# Designing a minibinder against a winged helix-turn-helix protein

The target is a winged helix-turn-helix domain-containing protein from Actinomycetes.

Target sequence: MATTDSDDANVSRAGDGVQHEVFVLDATSGPLVFHRAAAQLTRGDREIHLTITEYRLLSALVENAGRVLSRTALLEHVWERGFFGDERIVDVHIRRLRKKLELDPSEPRTLVTVRGLGYRLDVR

Starting binder sequence: MSKKEKKKEEKKREKEYKKVGKLVKKAVKDLKKIIKKYENGENPEQMKKDLLSVGQTLAEIIINAEDINLESFEQINEAQKTIKKYL

This is the structural model for those sequences.
Amino acid sequence: MATTDSDDANVSRAGDGVQHEVFVLDATSGPLVFHRAAAQLTRGDREIHLTITEYRLLSALVENAGRVLSRTALLEHVWERGFFGDERIVDVHIRRLRKKLELDPSEPRTLVTVRGLGYRLDVR
Amino acid sequence: MSKKEKKKEEKKREKEYKKVGKLVKKAVKDLKKIIKKYENGENPEQMKKDLLSVGQTLAEIIINAEDINLESFEQINEAQKTIKKYL
């Protein structure tokens, strides 16, 4: 007796109404998911705390996924126009964010450096 | 994470918030003293140097803090905006 998979109902219902607020950053590692409205990052069932700075940086990167954001653009997303100091402070916070996003922060695959230009989020 | 481990992490975070809060409050106090010291417009180049020094202190707090609560984050933002207004 042939059994038909009753899968018609499960194909097209994913993500309706929540796609822009829930972002799968890496489907292969738990998965790694950013819940923007909740300011929450999870890897599988594990909650990963984001600081306010990390949340604002990740939000900017996610909203511009696939595009390079300069250090200046990232600073403007976090501190809006008030930041003093060397823009390379972004590198410190990117490094901290990588420790939370990457399985191996020394070989980043999701949050990549584009040499001479800035940083880009590559959703996997 | 166990309930005990979550409680321990929250206590560690509260200690960091208090440490950062003291640093931010001191920087804001220094900013207010600089503005008052030069309120009559004398020594504008020295005022600029003093303001930039506070700006650098705020940037270093941001670099060195493991976490910053909303209150301190807002105080830093307001202080930086104030410094920029005088440049």

All structures here, and all judgments that binding rises, falls or holds steady, are computed rather than measured.

## Trial 1: R13K

The binder's R13, in helix 1, rests against the target's H49. Does R13K improve or worsen predicted binding?

Result: It worsens it, and the starting design remains the incumbent. The variant cannot be placed on the target with confidence. Lysine keeps the charge, so arginine's flat guanidinium group may be what suits the histidine ring.

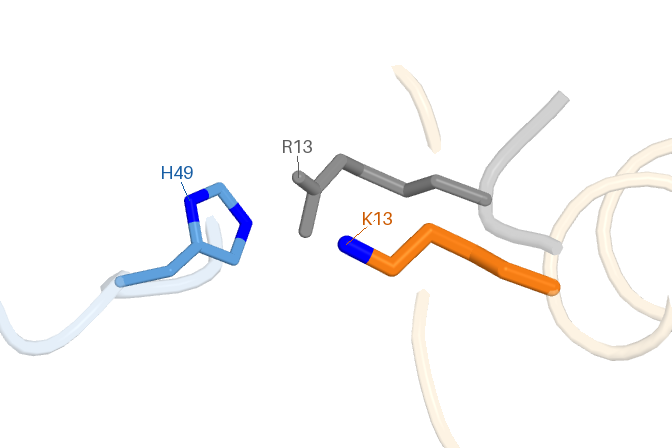
R13K beside the target's H49, with the old side chain in gray, the new one in orange and target residues in blue. Dashes in these pictures mark polar contacts in a single prediction; some don't hold up in repeat predictions, and the text doesn't count them.

## Trial 2: R13K and D67T

The binder's loop residue D67 hydrogen-bonds to target H49, which R13 also touches, and lies against T51. Is the predicted effect of R13K with D67T positive, negative or null?

Result: Strongly negative, with no reliable bound structure. The setback is larger than for R13K alone, suggesting that threonine is a poor stand-in for the aspartate's carboxylate.

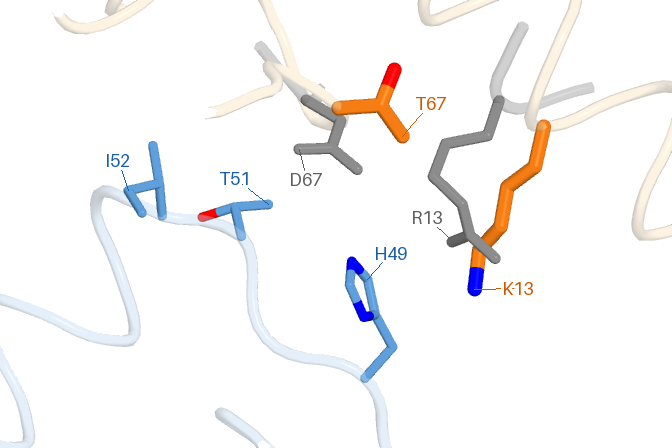
D67T and R13K with target residues H49, T51 and I52.

## Trial 3: D67N, N69Q and I83V

In the binder's loop, D67 meets target H49 and T51, while N69 grazes I52. Binder I83, in helix 3, leans on target F84. With D67N, N69Q and I83V, would the modelled grip be firmer?

Result: No, far less firm, and the binder's position becomes uncertain. Although each substitution is conservative, losing the charge near H49 or trimming the nonpolar surface against F84 could be costly. Their effects cannot be separated.

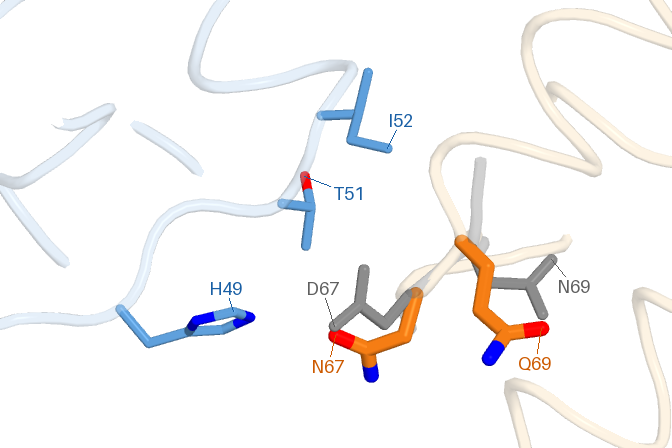
D67N and N69Q with target residues H49, T51 and I52.

## Trial 4: R13N, A59R and A65L

Binder R13 touches target H49, A59 in helix 2 sits against F83, and the backbone of loop residue A65 hydrogen-bonds to R96. What is the predicted effect of R13N, A59R and A65L on binding?

Result: Negative. No dependable complex emerges. Asparagine may be too short for H49, or the larger side chains may crowd the places that alanine fitted.

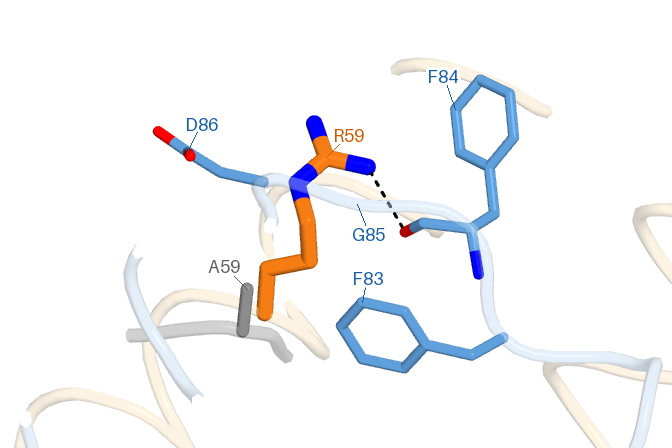
A59R with target residues F83, F84, G85 and D86.

## Trial 5: A59T and L87W

Binder A59 contacts target F83, and L87, at the binder's C-terminus, contacts F84. Are A59T and L87W expected to hurt binding?

Result: No, they are predicted to help, and this variant becomes the incumbent. T59 only brushes target F84, G85 and I89, while W87 keeps the contact with F84. Tryptophan's broad ring plausibly covers that phenylalanine better than leucine does, though neither substitution is tested alone.

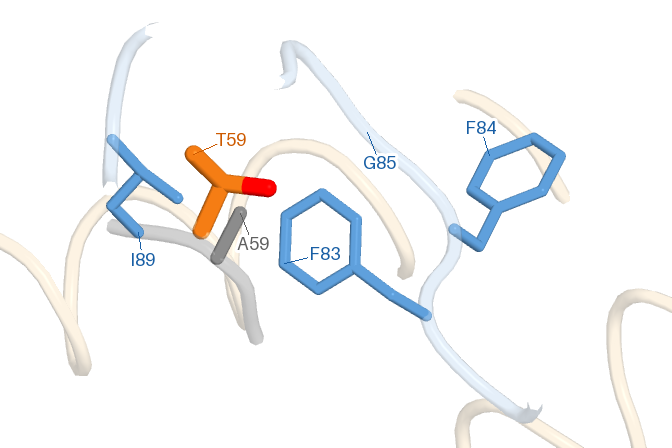
A59T with target residues F83, F84, G85 and I89.

## Trial 6: D67S and K84A

Binder D67 engages target H49 and T51. Binder K84, in helix 3, hydrogen-bonds to the backbone of target R81 and lies along G82 and F84. Do D67S and K84A improve or worsen predicted binding?

Result: They worsen it greatly, leaving no trustworthy placement. Serine lacks aspartate's charge and reach, and alanine has neither lysine's amine nor its long carbon chain. Either loss could be responsible.

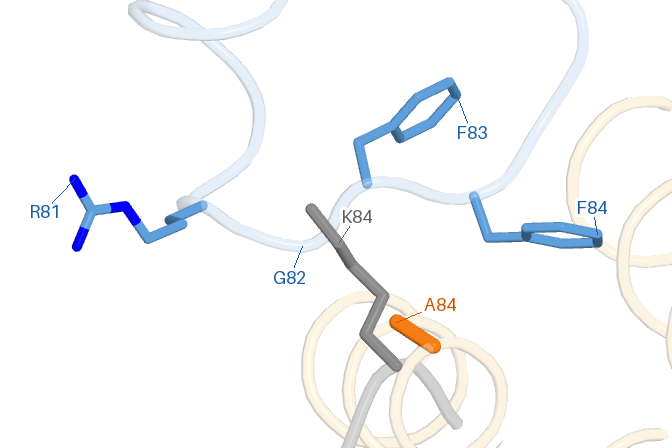
K84A with target residues R81, G82, F83 and F84.

## Trial 7: R13K, D67E and F73H

Binder R13 and D67 both meet target H49, while F73 in helix 3 nestles among target I52, R56, V78 and W79. Is the computed effect of R13K, D67E and F73H on affinity positive, negative or null?

Result: Strongly negative, and the binding arrangement is unresolved. R13K is already unfavorable alone. In addition, glutamate may overshoot the position aspartate reaches, and polar histidine may suit the largely hydrophobic pocket poorly.

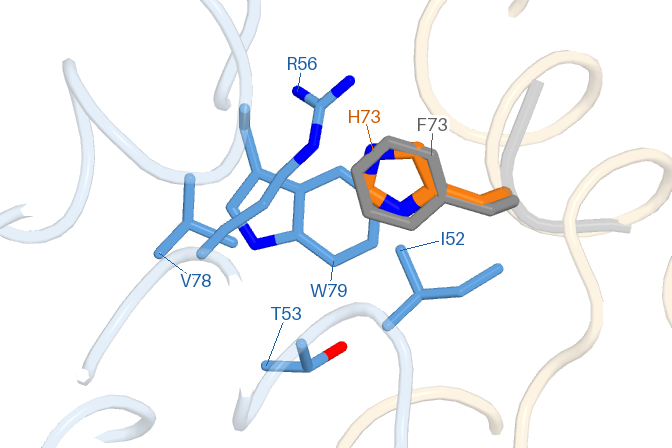
F73H, laid onto the earlier design's pose, with target residues I52, T53, R56, V78 and W79.

## Trial 8: I62D

Binder I62, in helix 2, packs against target W79, I89 and H93. With I62D, would the binder be predicted to hold on more firmly?

Result: Yes, more firmly, and I62D joins the incumbent. D62 still touches I89 and hydrogen-bonds to H93, but leaves W79. Elsewhere, binder I63 gains contact with target V92, while binder I76 and Q80 lose target W79 and F83, respectively. A polar partner for the histidine, together with this resettling, apparently outweighs the lost hydrophobic packing.

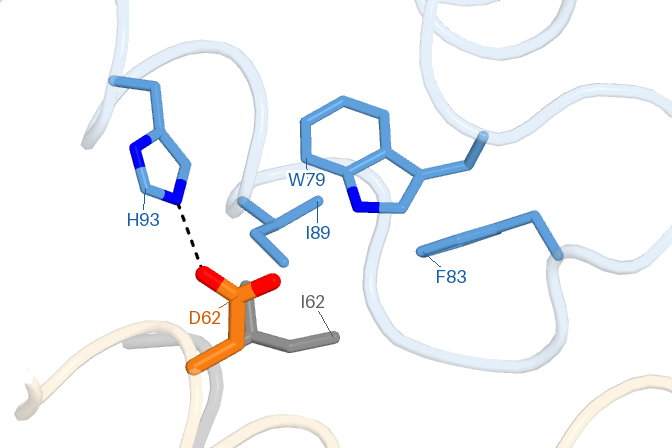
I62D with target residues W79, F83, I89 and H93.

## Trial 9: K19R, G55S and S72T

Binder G55, in helix 2, just skims target F84. K19 in helix 1 and S72 in helix 3 make no lasting contact with the target. What is the predicted effect of K19R, G55S and S72T?

Result: Positive, and all three are carried forward. S55 now sits against F84, while R19 and T72 stay clear of the target. Serine may fill a small gap or steady the helix better than glycine, but the gain belongs to the set.

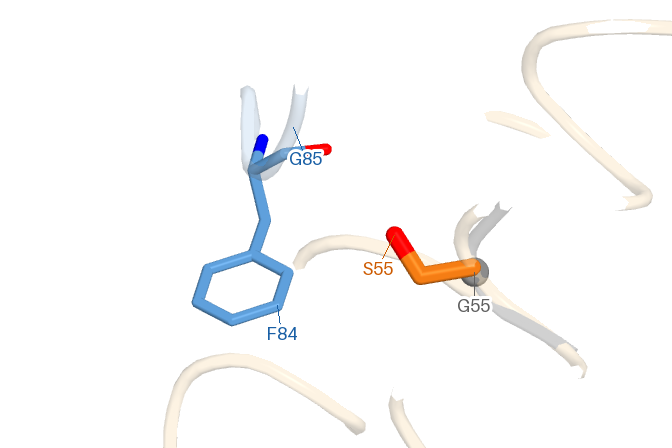
G55S with target residues F84 and G85.

## Trial 10: M47Q

Binder M47, in helix 2, has no consistent contact with the target. Is M47Q expected to hurt binding?

Result: Yes, predicted binding suffers, so the incumbent stands. Q47 is also away from the target, and the contacts offer no explanation. Methionine may help pack the binder's own helices in a way that polar glutamine cannot.

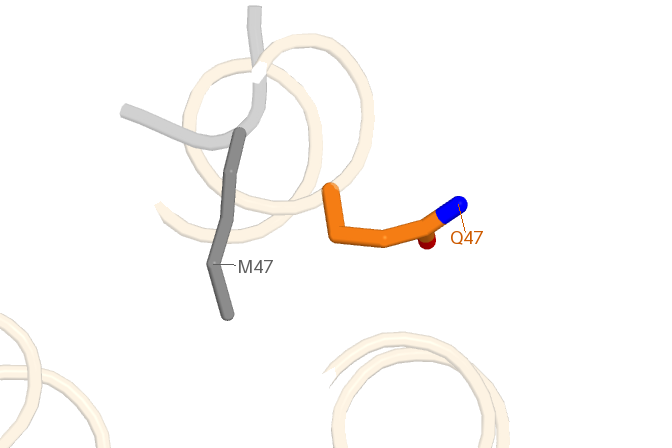
M47Q, with no target residue close enough to be drawn.

## Trial 11: R13H and F73Y

In the incumbent, R13 both packs against and hydrogen-bonds to target H49, and F73 occupies the pocket of target I52, R56, V78 and W79. Do R13H and F73Y improve or worsen predicted binding?

Result: They worsen it greatly. H13 hardly reaches H49. Y73 keeps I52 and R56 but trades its packing on V78 and W79 for a hydrogen bond to the V78 backbone, and binder D62 gains a hydrogen bond to W79. These new bonds apparently fail to repay what is lost at H49 and in the pocket.

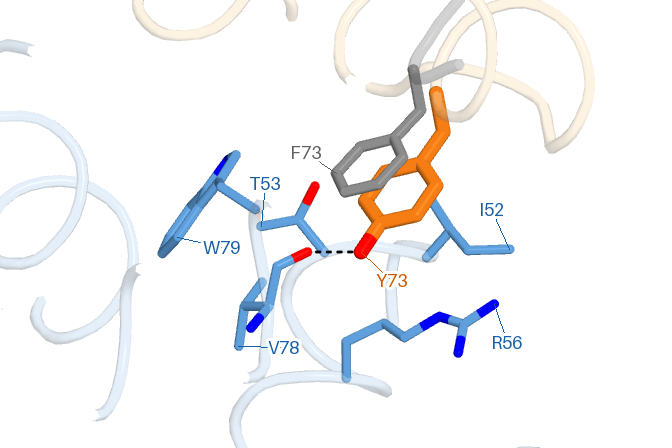
F73Y with target residues I52, T53, R56, V78 and W79.

## Trial 12: K6Q, A65M and Q80L

Binder K6, in helix 1, forms a salt bridge with target E47. The A65 backbone bonds to target R96, and Q80 in helix 3 rests on target F84. Is the predicted effect of K6Q, A65M and Q80L positive, negative or null?

Result: Strongly negative, with no convincing docked structure. Glutamine cannot keep the salt bridge, methionine may crowd the loop, and branched leucine may fit F84 less well. No single cause is isolated.

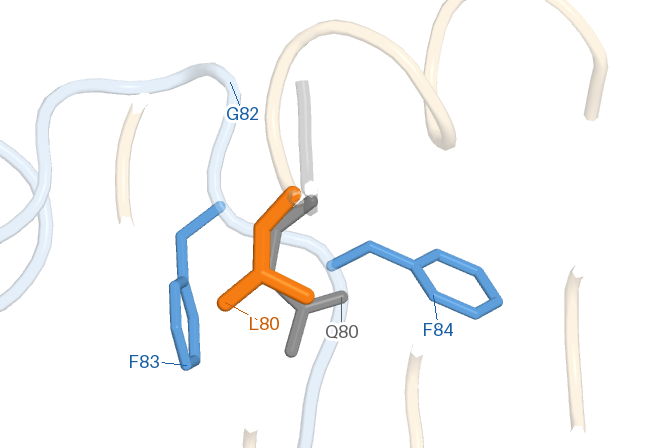
Q80L with target residues G82, F83 and F84.

## Trial 13: E10K and K32E

Binder E10 and K32 both lie in helix 1, without steady contact with the target. With E10K and K32E, would the modelled hold be firmer?

Result: No, about as firm as before, and the incumbent is kept. Neither new side chain engages the target, and the two reversals leave the net charge unchanged, which may explain the tolerance.

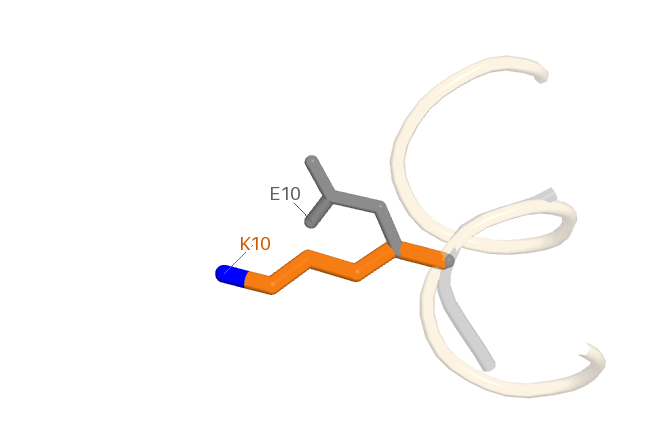
E10K, with no target residue near enough to be shown.

## Trial 14: N77F

Binder N77, in helix 3, lies against target W79. What is the predicted effect of N77F on binding?

Result: Negative, and by a wide margin. F77 still touches W79, so the contacts alone do not account for the drop. The ring may be too bulky here, even with an aromatic neighbor.

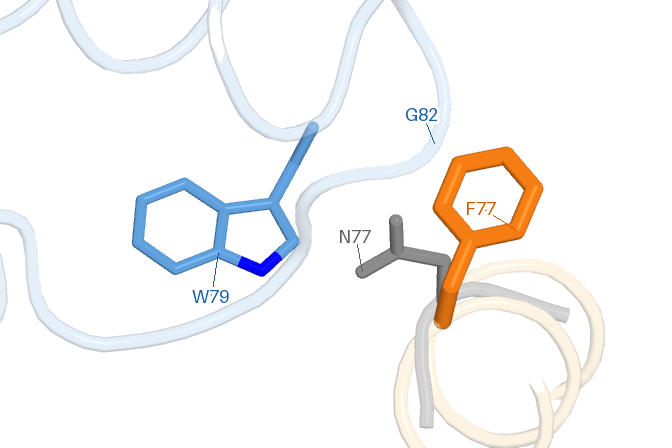
N77F with target residues W79 and G82.

## Trial 15: R13N and W87V

Binder R13 hydrogen-bonds to and rests on target H49, and W87 packs against target F84. Are R13N and W87V expected to hurt binding?

Result: Yes, predicted binding suffers badly. Neither N13 nor V87 maintains contact with the target. Both are probably too short to reach their former partners, and the share of each in the loss is unknown.

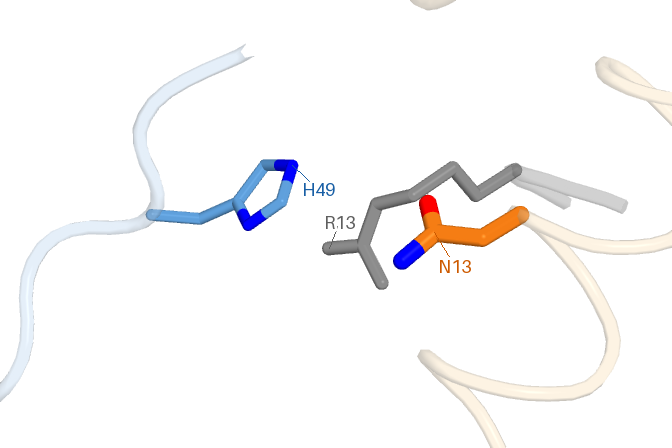
R13N with the target's H49.

## Trial 16: Q56R and E74L

Binder Q56 in helix 2 and E74 in helix 3 have no persistent contact with the target. Do Q56R and E74L improve or worsen predicted binding?

Result: They improve it, and both enter the incumbent. Neither new side chain makes steady contact, so the interface does not explain the gain. A more positive net charge or a steadier binder fold might contribute.

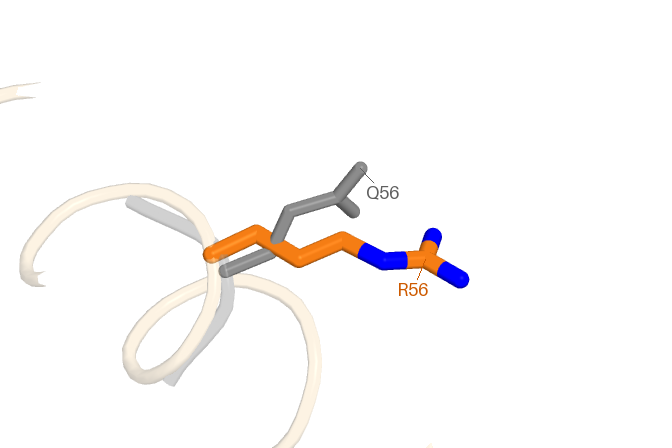
Q56R, with no target residue close enough to be drawn.

## What the target wants from a binder

The best design overall comes from trial 16 and carries K19R, G55S, Q56R, A59T, I62D, S72T, E74L and L87W. It is predicted to bind far better than the starting design, with a confidently modelled interface.

Final binder sequence: MSKKEKKKEEKKREKEYKRVGKLVKKAVKDLKKIIKKYENGENPEQMKKDLLSVSRTLTEIDINAEDINLETFLQINEAQKTIKKYW

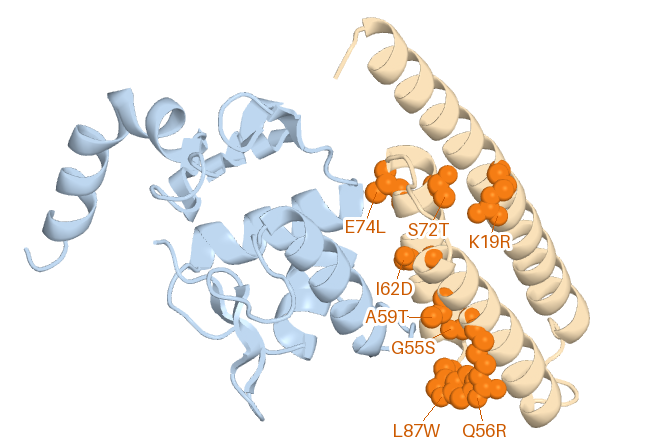
The whole final complex, with the target in pale blue, the binder in pale orange and side chains that differ from the start as orange spheres.

The predictions favor polar partners for the target's histidines. H49 takes hydrogen bonds from binder R13 and D67, and every variant that replaces either does worse, although only R13K is tested alone. Target H93 is better served by aspartate than isoleucine at binder position 62. Nearby, the backbone at binder I63 and A65 bonds to target R96, and variants with a larger residue at 65 lose ground.

The target's hydrophobic patches appear to call for a close fit. Phenylalanine at binder position 73 fills the pocket of target I52, T53, R56, V78 and W79, with binder I68 and L70 also covering I52. Target F84 is surrounded by the binder's small S55, nonpolar I83, long-chained Q80 and K84, and aromatic W87. Binder N77 meets target W79 and F83, and binder K81 forms a salt bridge with target E80.

The predictions argue against phenylalanine at binder position 77 and glutamine at 47. On the weaker evidence of combined substitutions, they also discourage a more polar ring at 73, shorter side chains at 83, 84 and 87, and removal of the charge at 6.